Recognition of a DUF1579 protein by an antibody Fv

A tryptophan, set among other aromatic and aliphatic side chains on a surface of β-strands, marked the site on the target, a DUF1579 domain-containing protein from a Chthoniobacterales bacterium.

Target sequence: MKTIPLILAALLFNSEAFAQSPSPAGSATPSPTPACDGAEFRQFDFWLGKWKVTLPQGPQVGTSEITRQAEGCAIREQWTAASGKGGLSINYYDPANRQWHQDWVGGDGTILHLHGGMKEGAMVLSDESKGSSGAPRNRITFTPMPDGKVKQEWSISKDRGQTWETSFLGVYEKQP

Starting Fv: VH: QVQLVQSGAEVKKPGESVKVSCKASGYTFSFHKTHWVRQAPGQGLEWMGWIFPFFDLTQYNEKFKGRVTITADKSTSTAYMELSSLRSEDTAVYYCARFLEGLDYWGQGTTVTVSS VL: DIQMTQSPSSLSASVGDRVTITCKASQNIGNNLAWYQQKPGKAPKLLISSANTRQSGVPSRFSGSGSGTDFTLTISSLQPEDFATYFCQQSDKGPYTFGQGTKVEIK

Folding the sequences together gives this model.
């Protein structure tokens, strides 16, 4: 029994297969968009670099190396005092709560947890008052300066954030 | 509640050393500079130096460089000032004080008498 | 070093008098100036920070003014407890020098 195929006509209809060839993009897909490339993740980039830290109008008191980590999702500081003692911090923007966070760990076991964000061109990070006694709040402000330096101001509030008094002032200056 | 309590009076001979302690309470010791200031009998106030324990930083008055050492023990919230090679002109009351936009809390003072 | 010069070195006054003490810095220190009160046998007490900021618990008769190189402590109506020695101190650049003091005595 001859079934001469009109299948030949079906094969002719498959000639558009050349026009419908699989997308070549399957194996050559572009790299995915980096998870932390939004503008918010770059807000602290002014702090990146290798720095000497000085007192205003005073001597060098240490060095800090600040590097981008985790494919741009975090910034790490390695602090070294002139004494050789040190500490580190991890700094990151959390898009879930839209805050920057810093976690500091000193070589002496000191721990500090700060949060906040950019305010008027400065990174402003603070803790919460501890306990019901209204323990003083800490605030550290990093201000980029026109000459490429970064000012760090440590302020303390005795009145639950109503007023702030400076405890320490340091300046980050680029190392050669 | 903020309090600075200093060690007791000392009598020394020339050439000896003295180490004065300053125990802090009622605040986070390492988040503040602690300054040392002295006052000779009938005289004004003389700044000696400070320590900022958080960064392990010190600054000294050059008048005392080589003779003064300021240290801190964060675990006991205590600052120390050691003055070596004592002279009769080092007879004074020695104060520690906390810094917050000024020396807002002071220890009670430690009298050091240097006599031959 | 930044020299801090107080004027006068001493003064005599009566209860109720207005007292003015000046402090001059040898260079511009901005507002980095504090005033202290010291009574005999006692540690100094901070009255004023940042040139004009009165500390908590300090009576309103005490006020500070000035910036740059010239600073003033004013006691608007002297009280019996105000007879003491007053010191200024700069905190702009180490060494953080004090003025020589101003002794306020009963007339």
């Amino acid at each position: 029994m001859k079934t001469i195929p009109l299948i030949l006509a079906a094969l002719l209809f498959n000639s558009e297969a050349f026009a419908q060839s699989p997308s070549p993009a399957g194996s050559a897909t572009p790299s995915p968009t980096p998870a932390c490339d939004g503008a918010e993740f770059r807000q602290f980039d002014f702090w990146l670099g290798k720095w000497k830290v000085t007192l205003p109008q005073g001597p060098q008191v240490g060095t800090s190396e600040i590097t981008r980590q985790a494919e741009g999702c975090a910034i790490r500081e390695q602090w070294t005092a002139a004494s050789g003692k040190g500490g580190l911090s991890i700094n990151y923007y959390d898009p879930a709560n839209r805050q920057w966070h810093q976690d500091w760990v000193g070589g002496d076991g000191t721990i500090l947890h700060l949060h906040g964000g950019m305010k008027e061109g400065a990174m402003v990070l603070s803790d919460e008052s501890k306990g019901s006694s209204g323990a003083p709040r800490n605030r550290i402000t990093f201000t980029p300066m026109p000459d490429g330096k970064v000012k760090q101001e440590w302020s303390i509030s005795k009145d639950r954030g109503q007023t702030w008094e400076t405890s320490f002032l340091g300046v980050y200056e680029k190392q050669p | 509640q903020v309090q600075l309590v200093q060690s007791g009076a000392e009598v020394k001979k020339p050439g000896e050393s003295v180490k004065v302690s300053c125990k802090a309470s009622g605040y986070t010791f390492s988040f503040h500079k602690t300054h040392w200031v002295r006052q000779a009998p009938g005289q004004g106030l003389e700044w000696m130096g400070w320590i900022f324990p958080f960064f392990d930083l010190t600054q000294y008055n050059e008048k005392f460089k080589g003779r003064v050492t300021i240290t801190a023990d964060k675990s006991t919230s205590t600052a120390y000032m050691e003055l070596s090679s004592l002279r009769s002109e080092d007879t004074a009351v020695y104060y520690c004080a906390r810094f917050l936009e000024g020396l807002d809390y002071w220890g009670q003072g430690t009298t050091v008498t240097v006599s031959s | 070093d930044i020299q801090m010069t107080q004027s006068p070195s001493s003064l005599s006054a009566s209860v109720g008098d207005r007292v003015t003490i000046t402090c001059k810095a040898s260079q511009n220190i901005g507002n980095n100036l504090a005033w202290y009160q010291q009574k005999p046998g006692k540690a100094p007490k901070l009255l004023i920070s940042s040139a004009n900021t009165r500390q908590s618990g300090v009576p309103s008769r005490f006020s500070g003014s000035g910036s740059g190189t010239d600073f003033t402590l004013t006691i608007s109506s002297l009280q019996p407890e105000d007879f003491a020695t007053y010191f200024c101190q700069q905190s702009d650049k180490g060494p953080y020098t004090f003025g020589q003091g101003t002794k306020v005595e009963i007339k």

Every structure and binding outcome described here was predicted by computer, and none was measured. Antibody residues carry H: or L: for the heavy or light chain and are numbered sequentially along each, rather than by an antibody scheme. Target residues have no prefix. Each variant was compared with its parent, the best design up to that point.

1. H:F31H replaced a CDR-H1 phenylalanine that lay against Leu112, Asn138 and Trp154 and hydrogen-bonded through its backbone to Ser167. The change was predicted to impair binding severely. The variant could not be placed reliably on the target, perhaps because polar histidine suited this largely hydrophobic patch poorly.

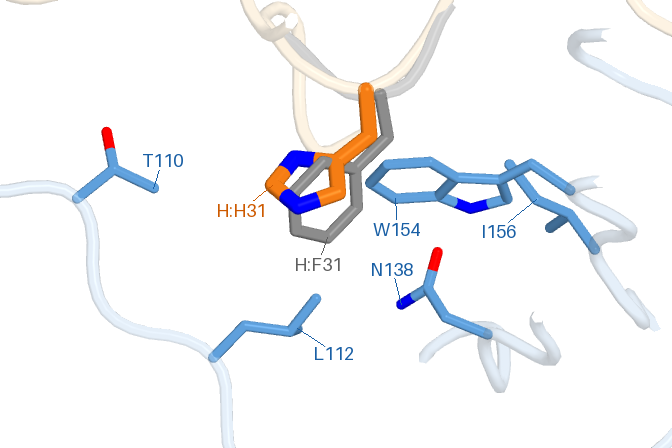
H:F31H is overlaid on the parent's pose near Thr110, Leu112, Asn138, Trp154 and Ile156, with the old side chain gray, the new orange and target residues blue. In every panel, a dashed line is a polar contact in that particular model; a bond that most other predictions lack is treated as absent in the text.

2. H:F55Q and L:D92L came together. H:Phe55, in CDR-H2, rested on Trp79, Trp154 and Phe168, while L:Asp92, in CDR-L3, grazed Pro56 and Gln57. The variant was expected to be a much weaker binder, and its orientation was uncertain. An amide among aromatic rings was a plausible cause, although neither change was isolated.

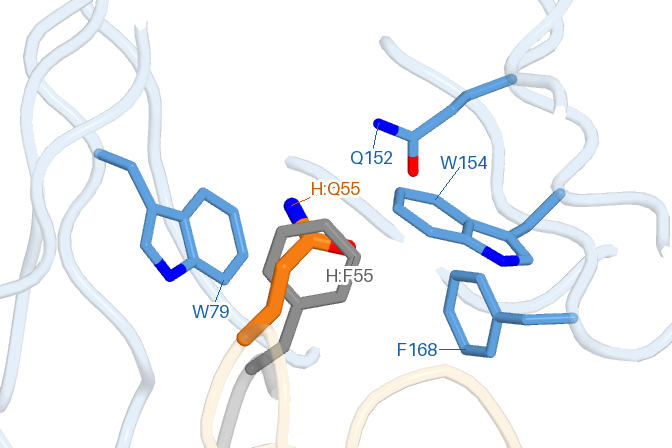
H:F55Q is shown with Trp79, Gln152, Trp154 and Phe168.

3. H:F99V altered a CDR-H3 residue that touched Ser167. A large impairment of binding was predicted, and no dependable complex emerged. That contact hardly explained so great a loss; the ring may also have supported the loop.

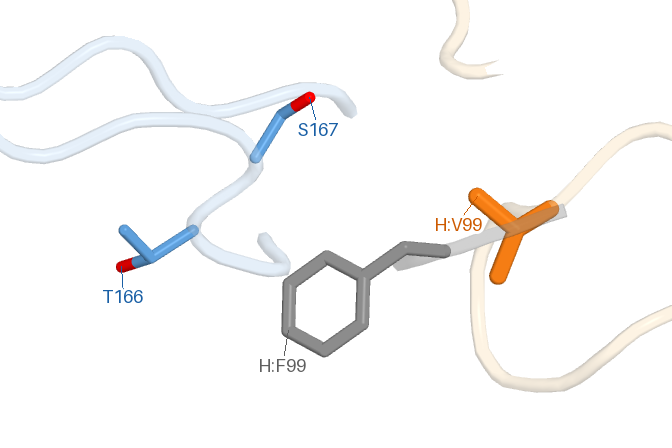
H:F99V appears beside Thr166 and Ser167.

4. H:D56E lengthened a CDR-H2 aspartate that hydrogen-bonded to Ser83 and lay against Lys85. This gave what was expected to be a far weaker binder, with no well-defined placement. Since charge was conserved, the extra length probably fitted badly.

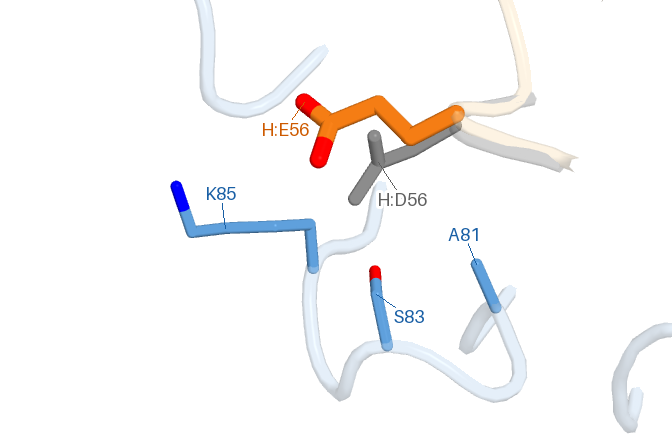
H:D56E is drawn with Ala81, Ser83 and Lys85.

5. H:F55M replaced the ring on Trp79, Trp154 and Phe168, and L:G94I added a side chain at a CDR-L3 position lacking steady contact. The pair was predicted to improve binding and was kept. Methionine retained Trp79 and Phe168, isoleucine brushed Leu55, and H:Glu101 lost its packing against Thr166. A flexible nonpolar fit, added hydrophobic surface or both may have helped.

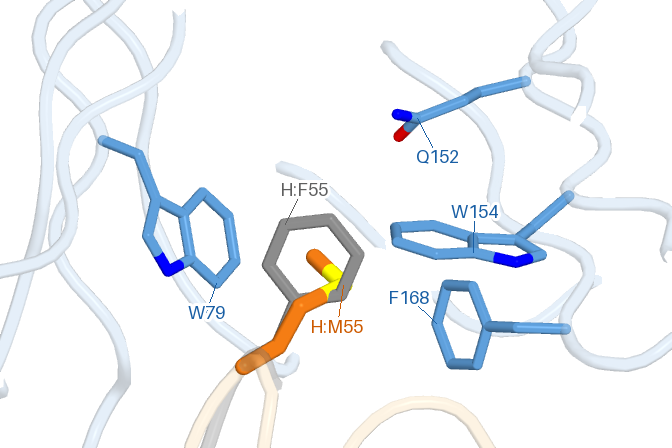
H:F55M is shown among Trp79, Gln152, Trp154 and Phe168.

6. H:F54L removed a CDR-H2 ring that covered Trp104, Thr110, Leu112 and Trp154. Predicted binding was essentially unchanged, so the parent stayed. Leucine reached only Leu112 and Trp154, but contacts gained by H:Leu57 with Ala81 and by H:Glu101 with Thr166 may have compensated.

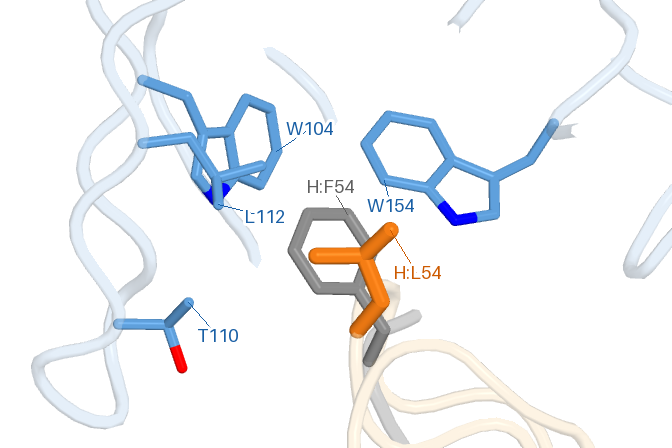
H:F54L appears with Trp104, Thr110, Leu112 and Trp154.

7. H:L57Y and L:D92N changed a CDR-H2 leucine resting on Val61 and Phe168 and the aspartate skimming Gln57. Together they were predicted to impair binding greatly, leaving no trustworthy arrangement of the complex. Tyrosine may have been too bulky, though the loss of charge in the light chain could also have mattered.

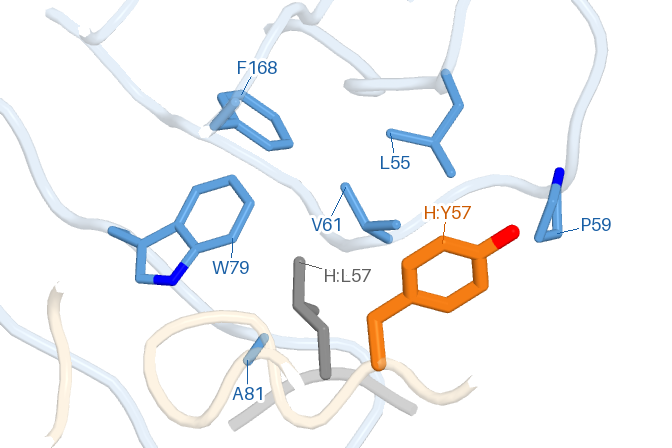
H:L57Y is drawn with Leu55, Pro59, Val61, Trp79, Ala81 and Phe168.

8. L:Q55R replaced a CDR-L2 glutamine that scarcely reached Glu165. Expected to be a stronger binder, this variant became the parent. Arginine formed a salt bridge with Glu165, and the close approach between the negative charges of H:Glu101 and Glu165 disappeared. These gains apparently outweighed the arginine's proximity to positively charged Lys158.

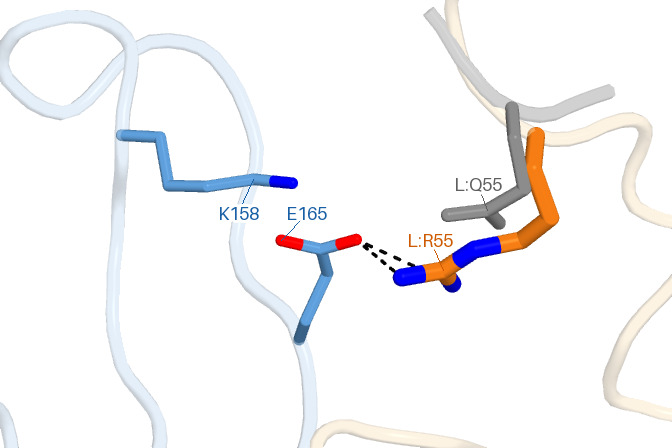
L:Q55R is shown beside Lys158 and Glu165.

9. H:Q59I altered a CDR-H2 glutamine in contact with Leu55 and Pro59. The change was predicted to leave binding about the same and was not kept. Isoleucine held only Leu55, and L:Lys93 lost Gln57, so the greater hydrophobicity seemed to bring no better fit.

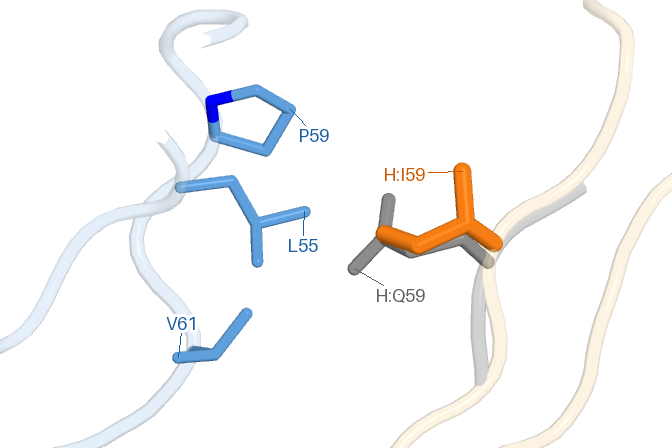
H:Q59I appears with Leu55, Pro59 and Val61.

10. H:D56G and H:L57I changed neighbours: the aspartate engaged Ser83 and Lys85, and the leucine lay on Val61, Trp79 and Phe168. They were predicted to improve binding, and both were carried forward. Glycine hydrogen-bonded to Ser83 through its backbone, isoleucine kept the leucine's partners, the H:Met55 backbone gained a hydrogen bond to Trp79, and framework H:Lys74 met Thr110. The loop may have settled more comfortably, offsetting the loss of the H:Lys74 salt bridge to Asp108, the H:Gln59 contact with Leu55 and an H:Glu101 hydrogen bond to Thr166.

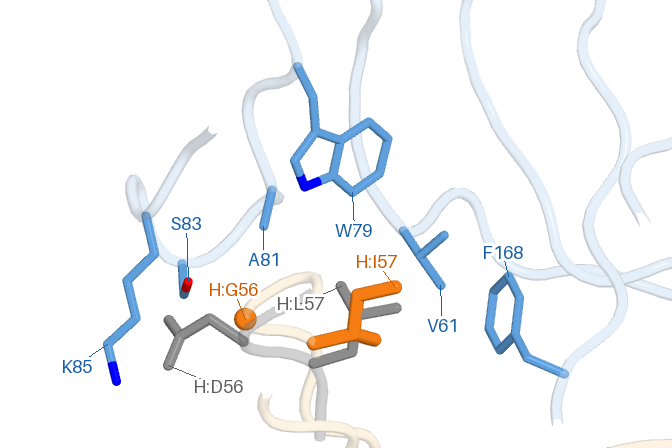
H:D56G and H:L57I are shown with Val61, Trp79, Ala81, Ser83, Lys85 and Phe168.

11. H:F52I and L:D92T replaced a CDR-H2 ring lying on Phe168 and the aspartate at the edge of Gln57. The variant was expected to be a weaker binder. Isoleucine only grazed Ser167 and Phe168, threonine stayed marginal to Gln57, and H:Met55 lost its packing on Trp79. Looser hydrophobic contact probably outweighed new interactions of H:Ser30 with Asp108 and of H:Phe31 with Thr110 and Trp154, but the changes were not separated.

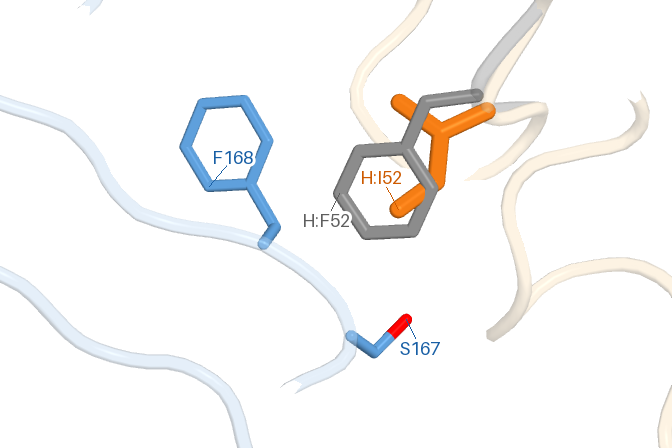
H:F52I is drawn beside Ser167 and Phe168.

12. H:M55L, H:G56E and H:F99N were combined. The methionine had touched Trp79 and Phe168, the glycine Ser83, and the phenylalanine Ser167. The set was predicted to impair binding. Leucine kept the methionine's partners and added Trp104, while glutamate lost Ser83, met Lys85 and approached negatively charged Asp108. Asparagine made no lasting contact, and the backbone pairing of H:Glu101 with Thr166 gave way to another hydrogen bond. Repulsion or a loosened CDR-H3 could have explained the result, despite a restored H:Lys74 salt bridge.

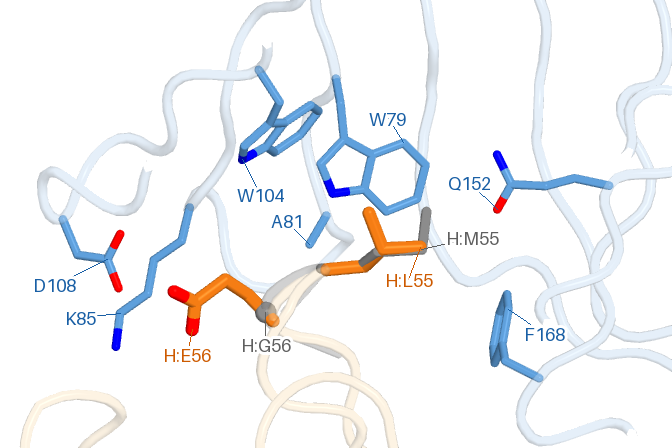
H:M55L and H:G56E appear with Trp79, Ala81, Lys85, Trp104, Asp108, Gln152 and Phe168.

13. H:F31W and H:H32L changed the ring on Leu112, Asn138 and Trp154 and the adjacent histidine on Ile156. A much weaker binder was expected. The new side chains kept those partners, but the backbone hydrogen bond from H:31 to Ser167 was lost, while H:Glu101 gained one to Thr166. Tryptophan may have displaced the backbone, though the contacts did not fully explain the loss or show which change caused it.

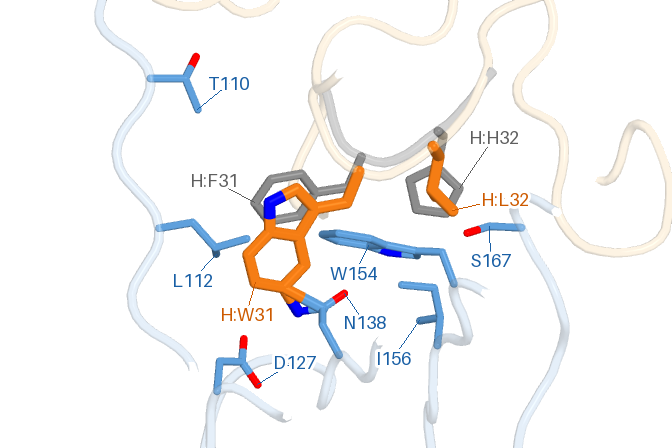
H:F31W and H:H32L are shown with Thr110, Leu112, Asp127, Asn138, Trp154, Ile156 and Ser167.

14. L:K93I replaced a CDR-L3 lysine lying along Gln57. It was predicted to impair binding sharply, and no convincing binding mode was found. The contact alone gave no explanation, since variant 9 had lost it without evident cost.

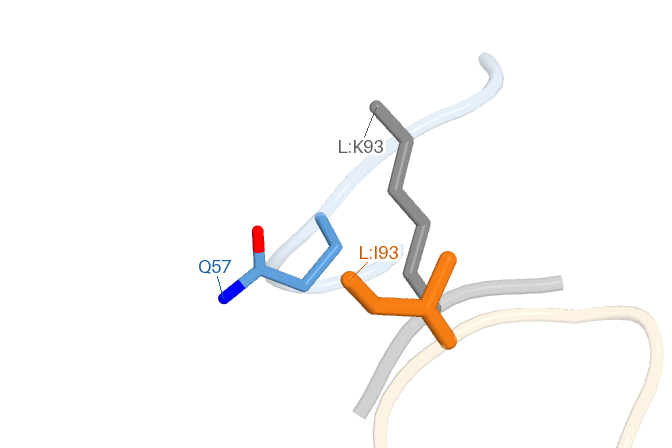
L:K93I is drawn next to Gln57.

15. L:D92E extended the aspartate that just reached Gln57. The variant was expected to bind about as well as the parent, which was retained. Glutamate made fuller contact with Gln57, probably too peripheral an interaction to matter.

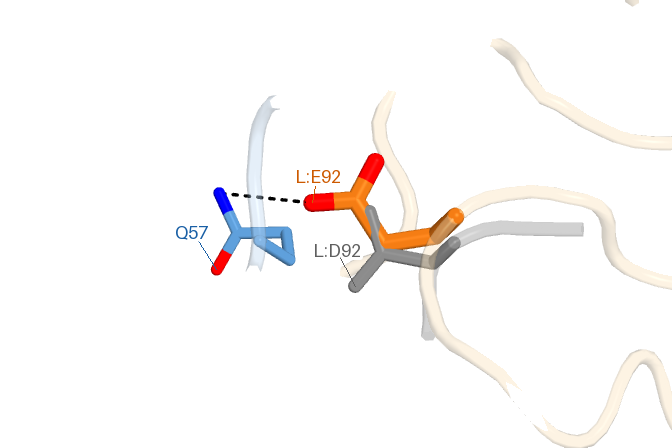
L:D92E appears beside Gln57.

16. H:F31L, H:F52L and H:T58I came together. H:Phe31 lay on Leu112, Asn138 and Trp154, H:Phe52 lay on Phe168, and H:Thr58, in CDR-H2, had no consistent partner. The combination was predicted to improve binding and was kept. H:Leu31 gave up Asn138 but retained Leu112, Trp154 and the backbone bond to Ser167. H:Leu52 held Phe168, H:Ile58 brushed Ser83, H:Ser30 gained a hydrogen bond to Thr110, and H:Lys74 reached Gly109. Smaller nonpolar residues may have allowed closer seating, although no single change could be credited.

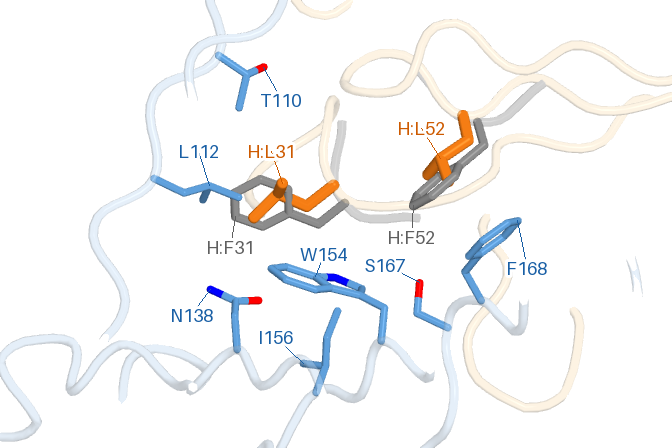
H:F31L and H:F52L are shown with Thr110, Leu112, Asn138, Trp154, Ile156, Ser167 and Phe168.

Variant 16 was the best design and was expected to be a much stronger binder than the starting Fv. It carried H:F31L, H:F52L, H:F55M, H:D56G, H:L57I, H:T58I, L:Q55R and L:G94I.

Final Fv: VH: QVQLVQSGAEVKKPGESVKVSCKASGYTFSLHKTHWVRQAPGQGLEWMGWILPFMGIIQYNEKFKGRVTITADKSTSTAYMELSSLRSEDTAVYYCARFLEGLDYWGQGTTVTVSS VL: DIQMTQSPSSLSASVGDRVTITCKASQNIGNNLAWYQQKPGKAPKLLISSANTRRSGVPSRFSGSGSGTDFTLTISSLQPEDFATYFCQQSDKIPYTFGQGTKVEIK

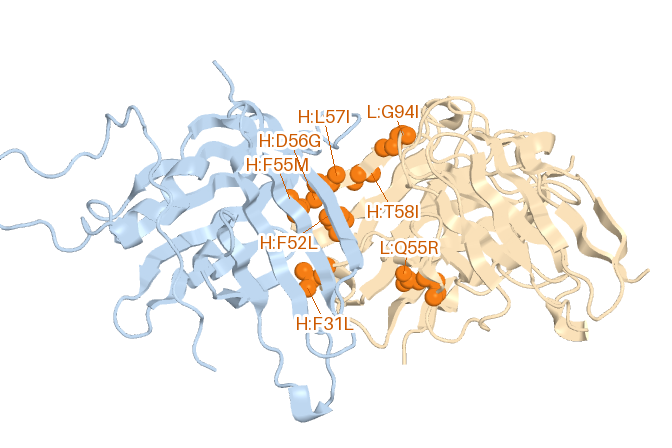
The final complex is shown with the target pale blue, the binder pale orange and side chains that differ from the start as orange spheres.

The predictions favored a nonpolar heavy-chain surface over Trp79, Leu112, Trp154 and Phe168. The best combination placed leucine at H:31 and H:52, methionine at H:55 and isoleucine at H:57, with glycine at H:56, while phenylalanine and leucine served comparably at H:54. Around this core they favored backbone hydrogen bonds to Trp79, Ser83, Thr166 and Ser167, arginine at L:55 opposite Glu165, and retention of H:Phe99 and L:Lys93.

They argued most clearly against histidine at H:31, glutamate at H:56, valine at H:99 and isoleucine at L:93. Tryptophan at H:31, isoleucine at H:52, glutamine at H:55 and tyrosine at H:57 were also suspect, though each appeared only alongside another change. Overall, modelled binding seemed to depend more on the fit of nonpolar side chains than on their bulk.